Researcher: The target is the sulfurtransferase TusA from Succinivibrionaceae.

Target sequence: METLKIDATGLSCPEPLTLLRNAIRKADNGQVIEILSDDPVSLRDIPAFCNFMKHELLSMPTEESPNLFIIKKTASR

Starting minibinder: PLEHIQLEPGGPRRRRVRRLMKALARRLMRMARRRGDLALFERARVLLNTVENPEEIRAGVRYLLEFEREGSPEVRREIRRFLRAIQ

The predicted pose of the binder on its target:
């Protein structure tokens, strides 16, 4: 199963979340999504979205991988 | 229970519940801003910007039920009013 890659750099709230939502809707359960976002709001909103929808947040941005969020779609409960 | 509410894609109940939920989210954001409550503001912003399809709306109901248990009296009252309205 291929990783879905989204470049949301340069976009501001709510657009990065909109792109993530659309990718999640189309993804298979267990599929990994990588999204790049340089909007500071994404640091709060992407984790909150994952908790809201019960998807797994695998990674937040690091110094080695700035702006990168990694999410795994999990089955709804 | 409301967290398993039946919502047909494109149906009138789905559109009504979504509209009411977005209106609630906007009211909660205004309330949060007046009180300087950043956590409430951010939670309501995610709700406003996530709920479109039936799965997301059902997730929103689950989210509001948890939030209603933890919220201030004013927040709880607003959420209860919404939950009654969508029954």
């Amino acid at each position: 199963m291929e990783t879905l890659k989204i470049d949301a750099t340069g976009l501001s709230c709510p657009e990065p979340l909109t792109l993530l939502r659309n990718a999640i809707r189309k993804a298979d359960n267990g599929q990994v999504i990588e999204i790049l976002s340089d909007d500071p709001v994404s640091l709060r909103d992407i984790p909150a979205f994952c908790n809201f929808m019960k998807h797994e947040l695998l990674s937040m941005p690091t110094e080695e991988s700035p702006n990168l969020f990694i999410i795994k779609k999990t089955a709804s409960r | 229970p409301l967290e398993h509410i039946q919502l047909e894609p494109g149906g009138p109940r789905r559109r009504r519940v979504r509209r009411l939920m977005k209106a609630l989210a906007r009211r909660l954001m205004r309330m949060a801003r007046r009180r300087g409550d950043l956590a409430l503001f951010e939670r309501a912003r995610v709700l406003l910007n996530t709920v479109e399809n039936p799965e997301e709306i059902r997730a929103g109901v689950r989210y509001l039920l948890e939030f209603e248990r933890e919220g201030s009296p004013e927040v709880r009252r607003e959420i209860r009013r919404f939950l009654r309205a969508i029954q």

Modeller: Every structure here is modelled, and every effect on binding is predicted rather than measured.

Researcher: Does E42Q hurt the minibinder's binding?

Modeller: Yes, it is predicted to hurt. E42, on the binder's second helix, lies against target R44 and forms a salt bridge with it. Glutamine keeps the contact but has no charge to pair with the arginine, which may account for the drop. The starting design remains the current lead.

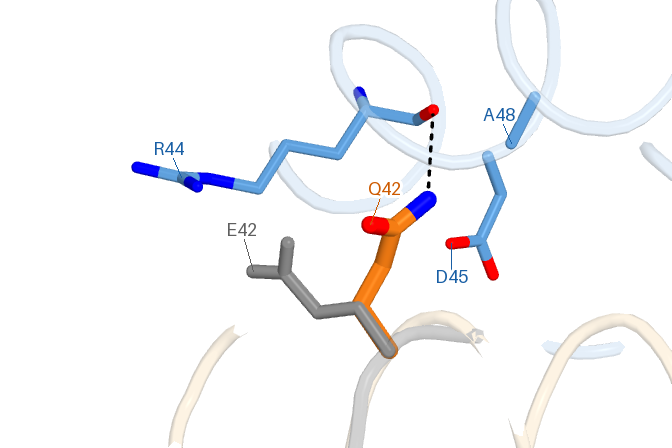
E42Q beside target R44, D45 and A48, with the old side chain in gray, the new one in orange and target residues in blue. Throughout, dashed lines are the polar contacts of just the one model drawn; some don't hold up in repeat predictions, and the text doesn't count them.

Researcher: Would it bind better or worse after N53T with Y63S?

Modeller: Far worse, by prediction. In the current lead, loop residue N53 grazes target R25, and Y63 on the third helix rests on target F52. The mutant cannot be placed reliably on the target, so its contacts are unknown and neither mutation can be singled out.

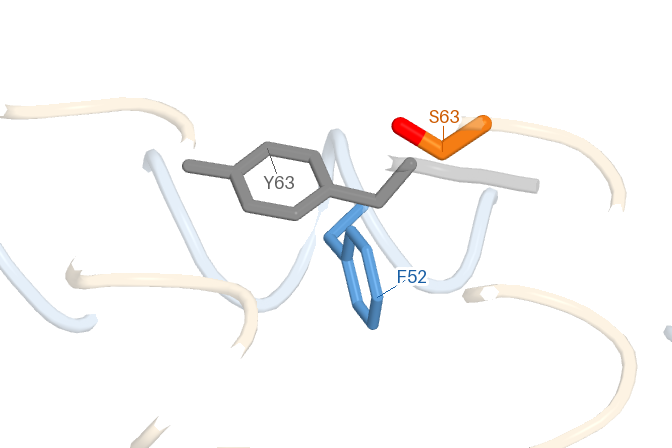
Y63S beside target F52.

Researcher: Is it correct that V46T with Y63A outperforms the current lead?

Modeller: No, it is predicted to underperform badly. Binder V46 sits against target D45 and A48. Threonine makes that side chain more polar, while alanine at 63 removes the ring that meets target F52. Either could matter, but there is no dependable model of the complex to separate them.

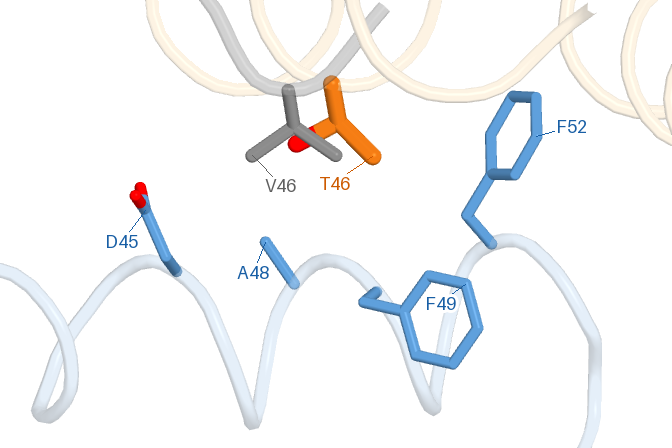
V46T among target D45, A48, F49 and F52.

Researcher: I'm curious whether E42T with Y63S holds the target more firmly.

Modeller: Yes, more firmly in the model, and this mutant becomes the current lead. T42 still touches target R44, without the salt bridge, and S63 still reaches target F52. Elsewhere, binder V46 gains contact with target F52 and binder E66 forms a salt bridge with target K54, while binder T50 and E52 lose touch with target M53 and R21, respectively.

So neither the charge at 42 nor the ring at 63 is indispensable. Since Y63S also appears in a much poorer mutant, its effect may depend on the mutation accompanying it.

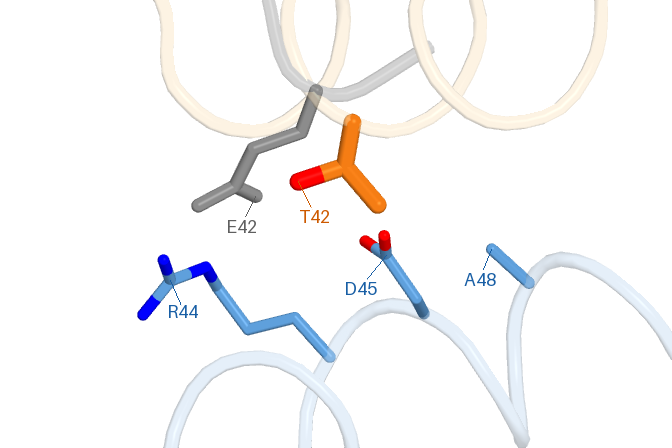
E42T beside target R44, D45 and A48.

Researcher: Does L47M cost us anything in binding?

Modeller: No, it gains predicted binding and is carried forward. Both leucine and methionine at this second-helix position lie against target F52. The flexible, sulfur-containing methionine may fit the aromatic ring more comfortably. The gain comes even though binder E66 loses its salt bridge to target K54.

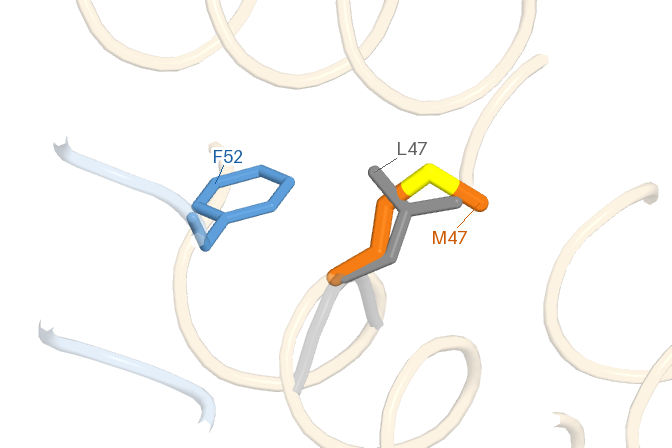
L47M beside target F52.

Researcher: Does L38E with T50V hurt binding?

Modeller: Yes, the predicted loss is large. Binder L38 leans on target R44, and glutamate makes no lasting contact despite its complementary charge. V50 keeps target F49, F52 and M53 but leaves R21. Nearby, binder N49 moves from target P14 to L17 and hydrogen bonds to target T18 and R21, while binder V46 loses target D45 and binder V51 loses target F52. That suggests a shift of the second helix, though either mutation could cause it.

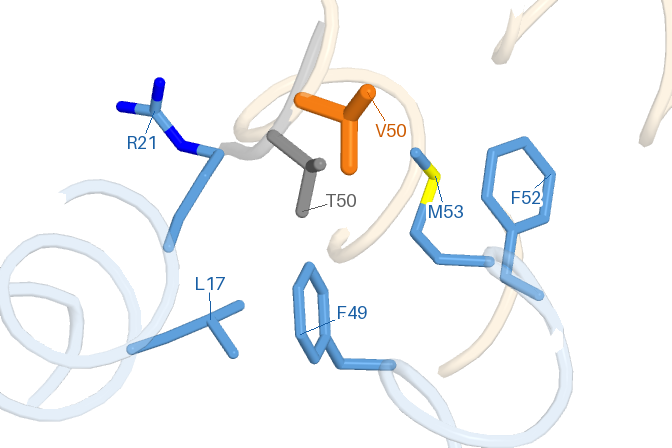
T50V among target L17, R21, F49, F52 and M53.

Researcher: Would binding be better or worse after L38R with N53E?

Modeller: Better, according to the prediction, and both join the current lead. Where N53 only brushes target R25, E53 settles against it, plausibly helped by its length and negative charge. R38, however, puts a positive charge near target R44, which would ordinarily be unfavorable. Position 53 offers the easier explanation, but neither mutation is tested alone.

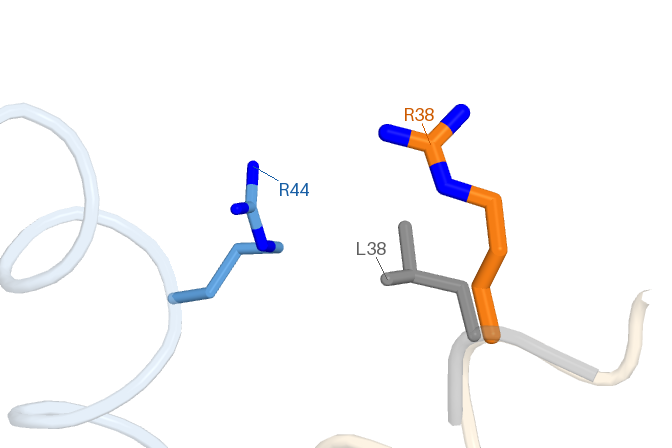
L38R beside target R44.

Researcher: Is it fair to say that T50V with E78L outperforms the current lead?

Modeller: No, predicted binding is on par, so neither is kept. V50 retains target F49 and F52, exchanges M53 for L17 and R21, and makes a backbone hydrogen bond to target R21. Position 78, on the binder's fourth helix, has no stable contact either way. Valine being tolerated here casts suspicion on L38E in the earlier pair, although the backgrounds differ.

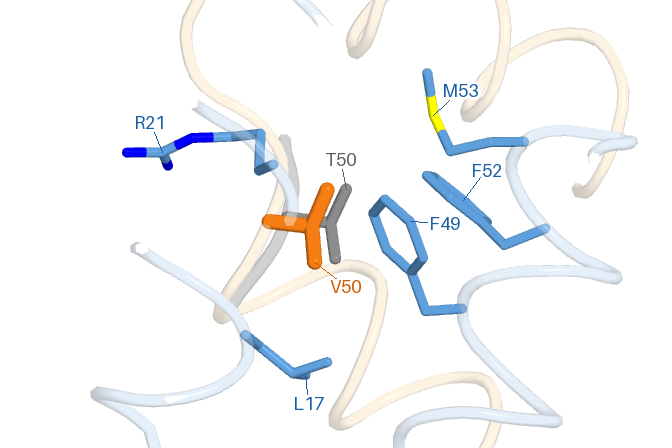
T50V with target L17, R21, F49, F52 and M53.

Researcher: I wonder whether R38P with M47R leaves the target bound more firmly.

Modeller: No, far less firmly in the model. Neither new residue keeps a hold on the target, and target F52 loses binder V46 and V51 as well as position 47. Binder E56 trades its packing against target R21 for a salt bridge. Arginine probably suits this hydrophobic spot poorly, and proline may disturb the second helix, but their shares cannot be separated.

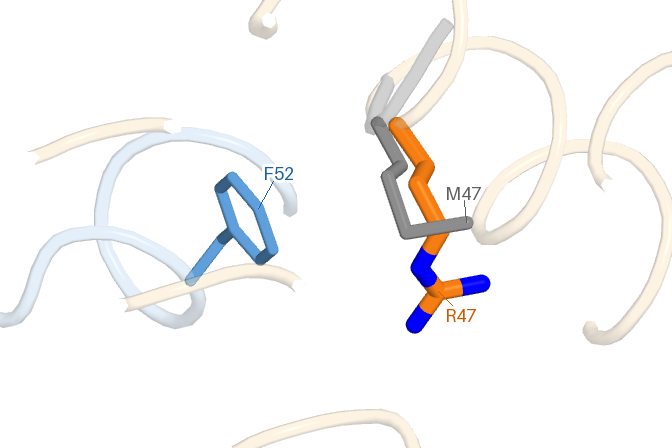
M47R beside target F52.

Researcher: Does T50I cost any binding?

Modeller: No, binding is expected to hold. Isoleucine keeps target F49, F52 and M53, reaches target L17, and adds a backbone hydrogen bond to target R21. The threonine hydroxyl therefore seems dispensable in this largely hydrophobic patch, yet the added contacts bring no clear gain. T50 stays.

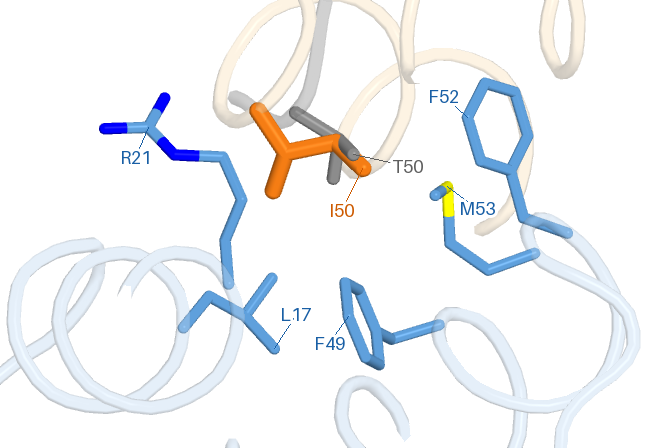
T50I among target L17, R21, F49, F52 and M53.

Researcher: Does A39D with F67I hurt binding?

Modeller: No, it is predicted to help, and both mutations enter the current lead. Neither position 39 on the second helix nor 67 on the third touches the target consistently, before or after. Binder E55 gains a hydrogen bond to target S76, so the effect may be indirect, but contacts at the mutated sites do not explain it.

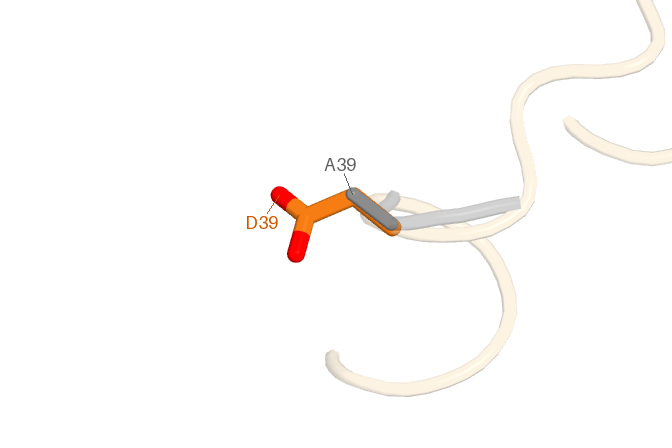
A39D, with no target residue close enough to be drawn.

Researcher: Would the binder do better or worse after T42I?

Modeller: Neither, its predicted binding is similar. Isoleucine lies against target R44 as threonine does, while the hydrogen bond from binder E55 to target S76 disappears. Both side chains branch close to the backbone, so shape may matter more here than the hydroxyl. The current lead keeps T42.

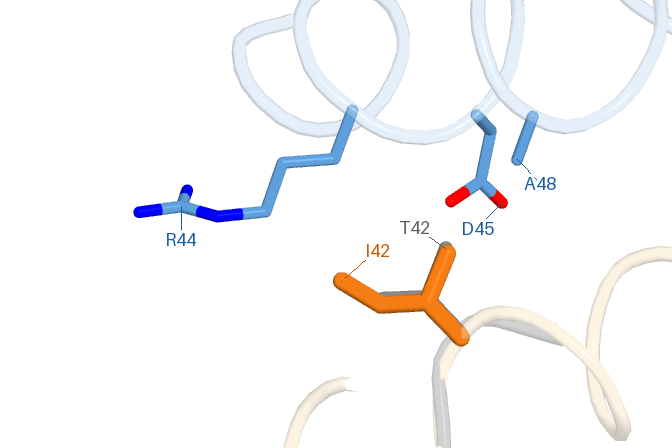
T42I beside target R44, D45 and A48.

Researcher: Is it correct that E56T with G60N binds better than the current lead?

Modeller: No, it is predicted to fall far short. E56, on the binder's third helix, contacts target R21 and M53 and forms a salt bridge with that arginine. Binder G60 just skims target F52. Threonine removes reach and charge, and asparagine may crowd the ring, but these are inferences from the current lead because the mutant has no trustworthy bound arrangement.

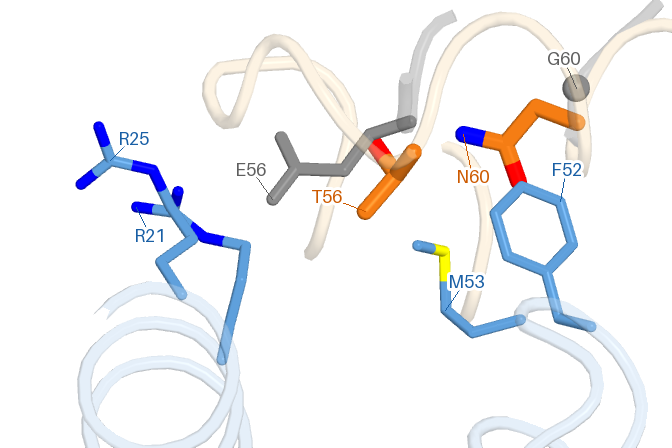
E56T and G60N laid onto the earlier design's pose, with target R21, R25, F52 and M53.

Researcher: Does V46T with M47I give a firmer hold on the target?

Modeller: No, the computed hold is much weaker. Binder V46 touches target D45, A48, F49 and F52, whereas threonine keeps only A48 and F52. I47 still meets target F52, but binder T50 loses target M53 and binder E53 loses target R25. Both mutants containing V46T fare very poorly, suggesting that a hydroxyl is unwelcome there, though each carries another mutation. Isoleucine's branching could also spoil the fit at 47.

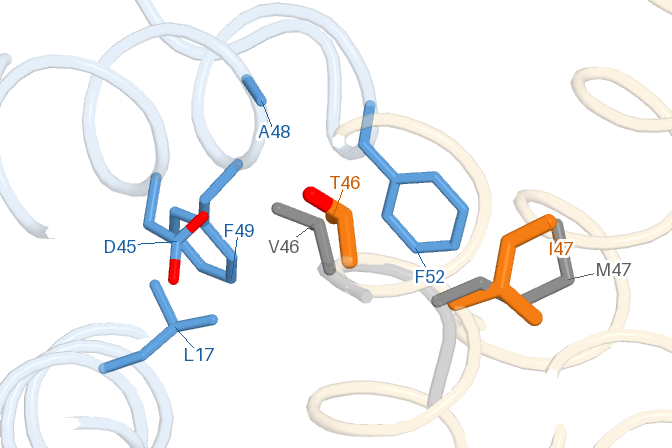
V46T and M47I among target L17, D45, A48, F49 and F52.

Researcher: Does E53D cost us anything?

Modeller: No, modelled binding holds. E53 rests against target R25, while the shorter aspartate forms salt bridges with target R21 and R25. Binder T50 gains a backbone hydrogen bond to target R21 and loses target M53. Either acid seems to suit these arginines, and with no clear advantage to changing, E53 stays.

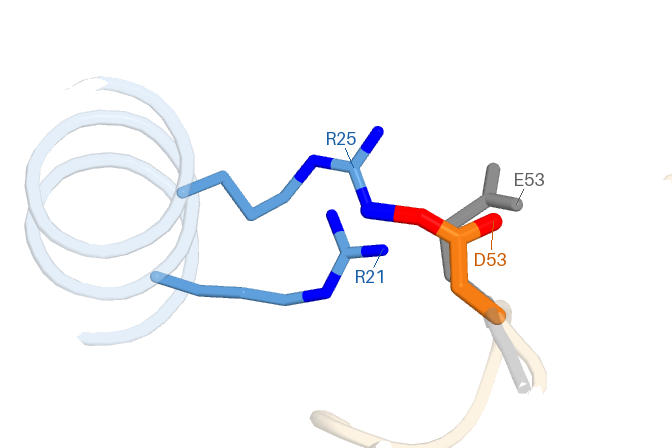
E53D beside target R21 and R25.

Researcher: Does V46I with N49Y hurt binding?

Modeller: Yes, it lowers predicted binding. I46 keeps the valine's partners and adds target L17, and Y49 extends from target P14 to C13 and L17 as well. Binder T50 gains a backbone hydrogen bond to target R21 but loses target M53, and binder E55 loses its bond to target S76. The larger side chains touch more of the target, perhaps at the expense of the fit elsewhere.

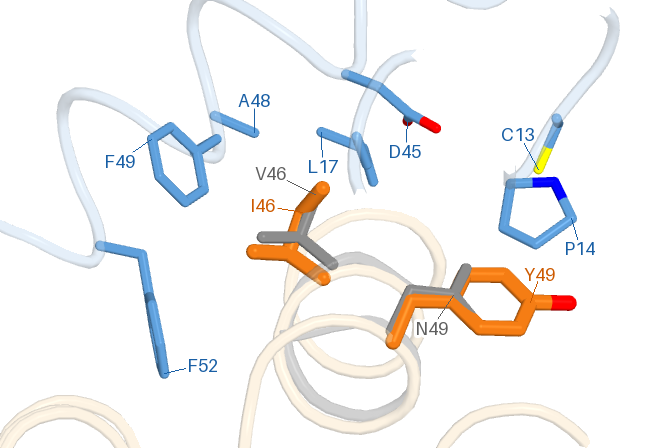
V46I and N49Y among target C13, P14, L17, D45, A48, F49 and F52.

Researcher: Would binding be better or worse after E56I with R62V?

Modeller: Much worse, the prediction says. Isoleucine cannot reproduce the salt bridge from binder E56 to target R21, while binder R62 has only glancing contact with target F52, K54 and R77 to lose. The mutant's placement is too uncertain to read. Both replacements of E56 accompany large losses, which suggests that the glutamate matters, although neither is isolated.

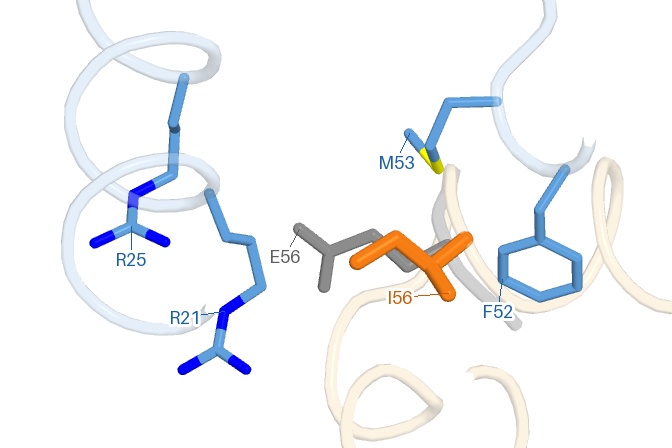
E56I among target R21, R25, F52 and M53.

Researcher: Is it fair to say that L24F with T50V outperforms the current lead?

Modeller: No, they are predicted to bind about equally. Position 24, on the binder's first helix, has no sustained target contact with either side chain. V50 keeps target F49 and F52 and swaps M53 for R21. Binder V50 and N49 both gain backbone hydrogen bonds to target R21, while binder E53 loses target R25 and binder E55 loses its bond to target S76. These changes may offset each other, and neither mutation is kept.

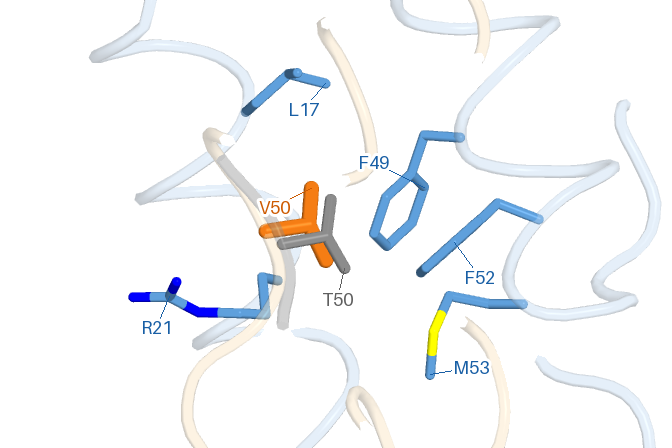
T50V beside target L17, R21, F49, F52 and M53.

Researcher: Which design ranks best overall?

Modeller: The one carrying L38R, A39D, E42T, L47M, N53E, Y63S and F67I. It is predicted to bind far better than the start, and its interface is modelled with confidence.

Its sequence is: PLEHIQLEPGGPRRRRVRRLMKALARRLMRMARRRGDRDLFTRARVMLNTVEEPEEIRAGVRSLLEIEREGSPEVRREIRRFLRAIQ

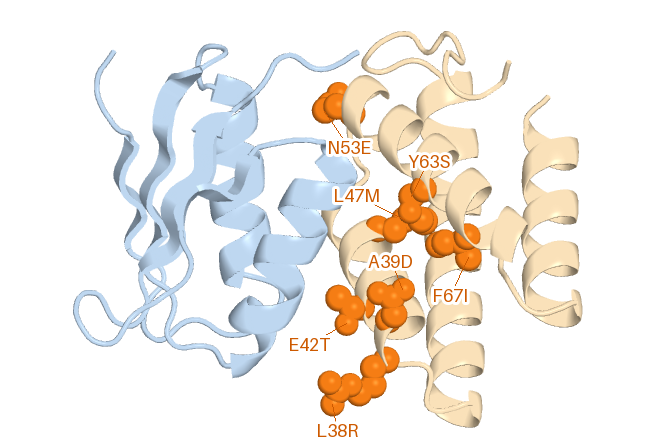
The whole final complex, with the target in pale blue, the binder in pale orange and side chains that differ from the start as orange spheres.

Researcher: What does this target want from a binder?

Modeller: The predictions favor a mostly hydrophobic surface over target F49, F52 and M53, supplied by the binder's second and third helices and the loop between them. Target F52 is central, meeting binder V46, M47, T50, V51, A59 and S63. Methionine at 47 is the only improvement isolated by a single mutation. Valine is the best-supported choice at 46, while 50 accepts threonine, isoleucine and usually valine.

Around that patch, they favor acids facing target R21 and R25: glutamate at binder 56, and glutamate or aspartate at 53. Binder R45 pairs with target D45 and binder E55 hydrogen bonds to target S76, though neither is tested by mutation. Against target R44, threonine or isoleucine at binder 42 serves without a salt bridge, while glutamine fares worse than glutamate.

The remaining cautions come from paired mutations and are less certain. In the binder, the predictions disfavor a polar residue at 46, arginine or isoleucine at 47, extra bulk at 46 and 49 together, glutamate or proline at 38, and giving up the glutamate at 56.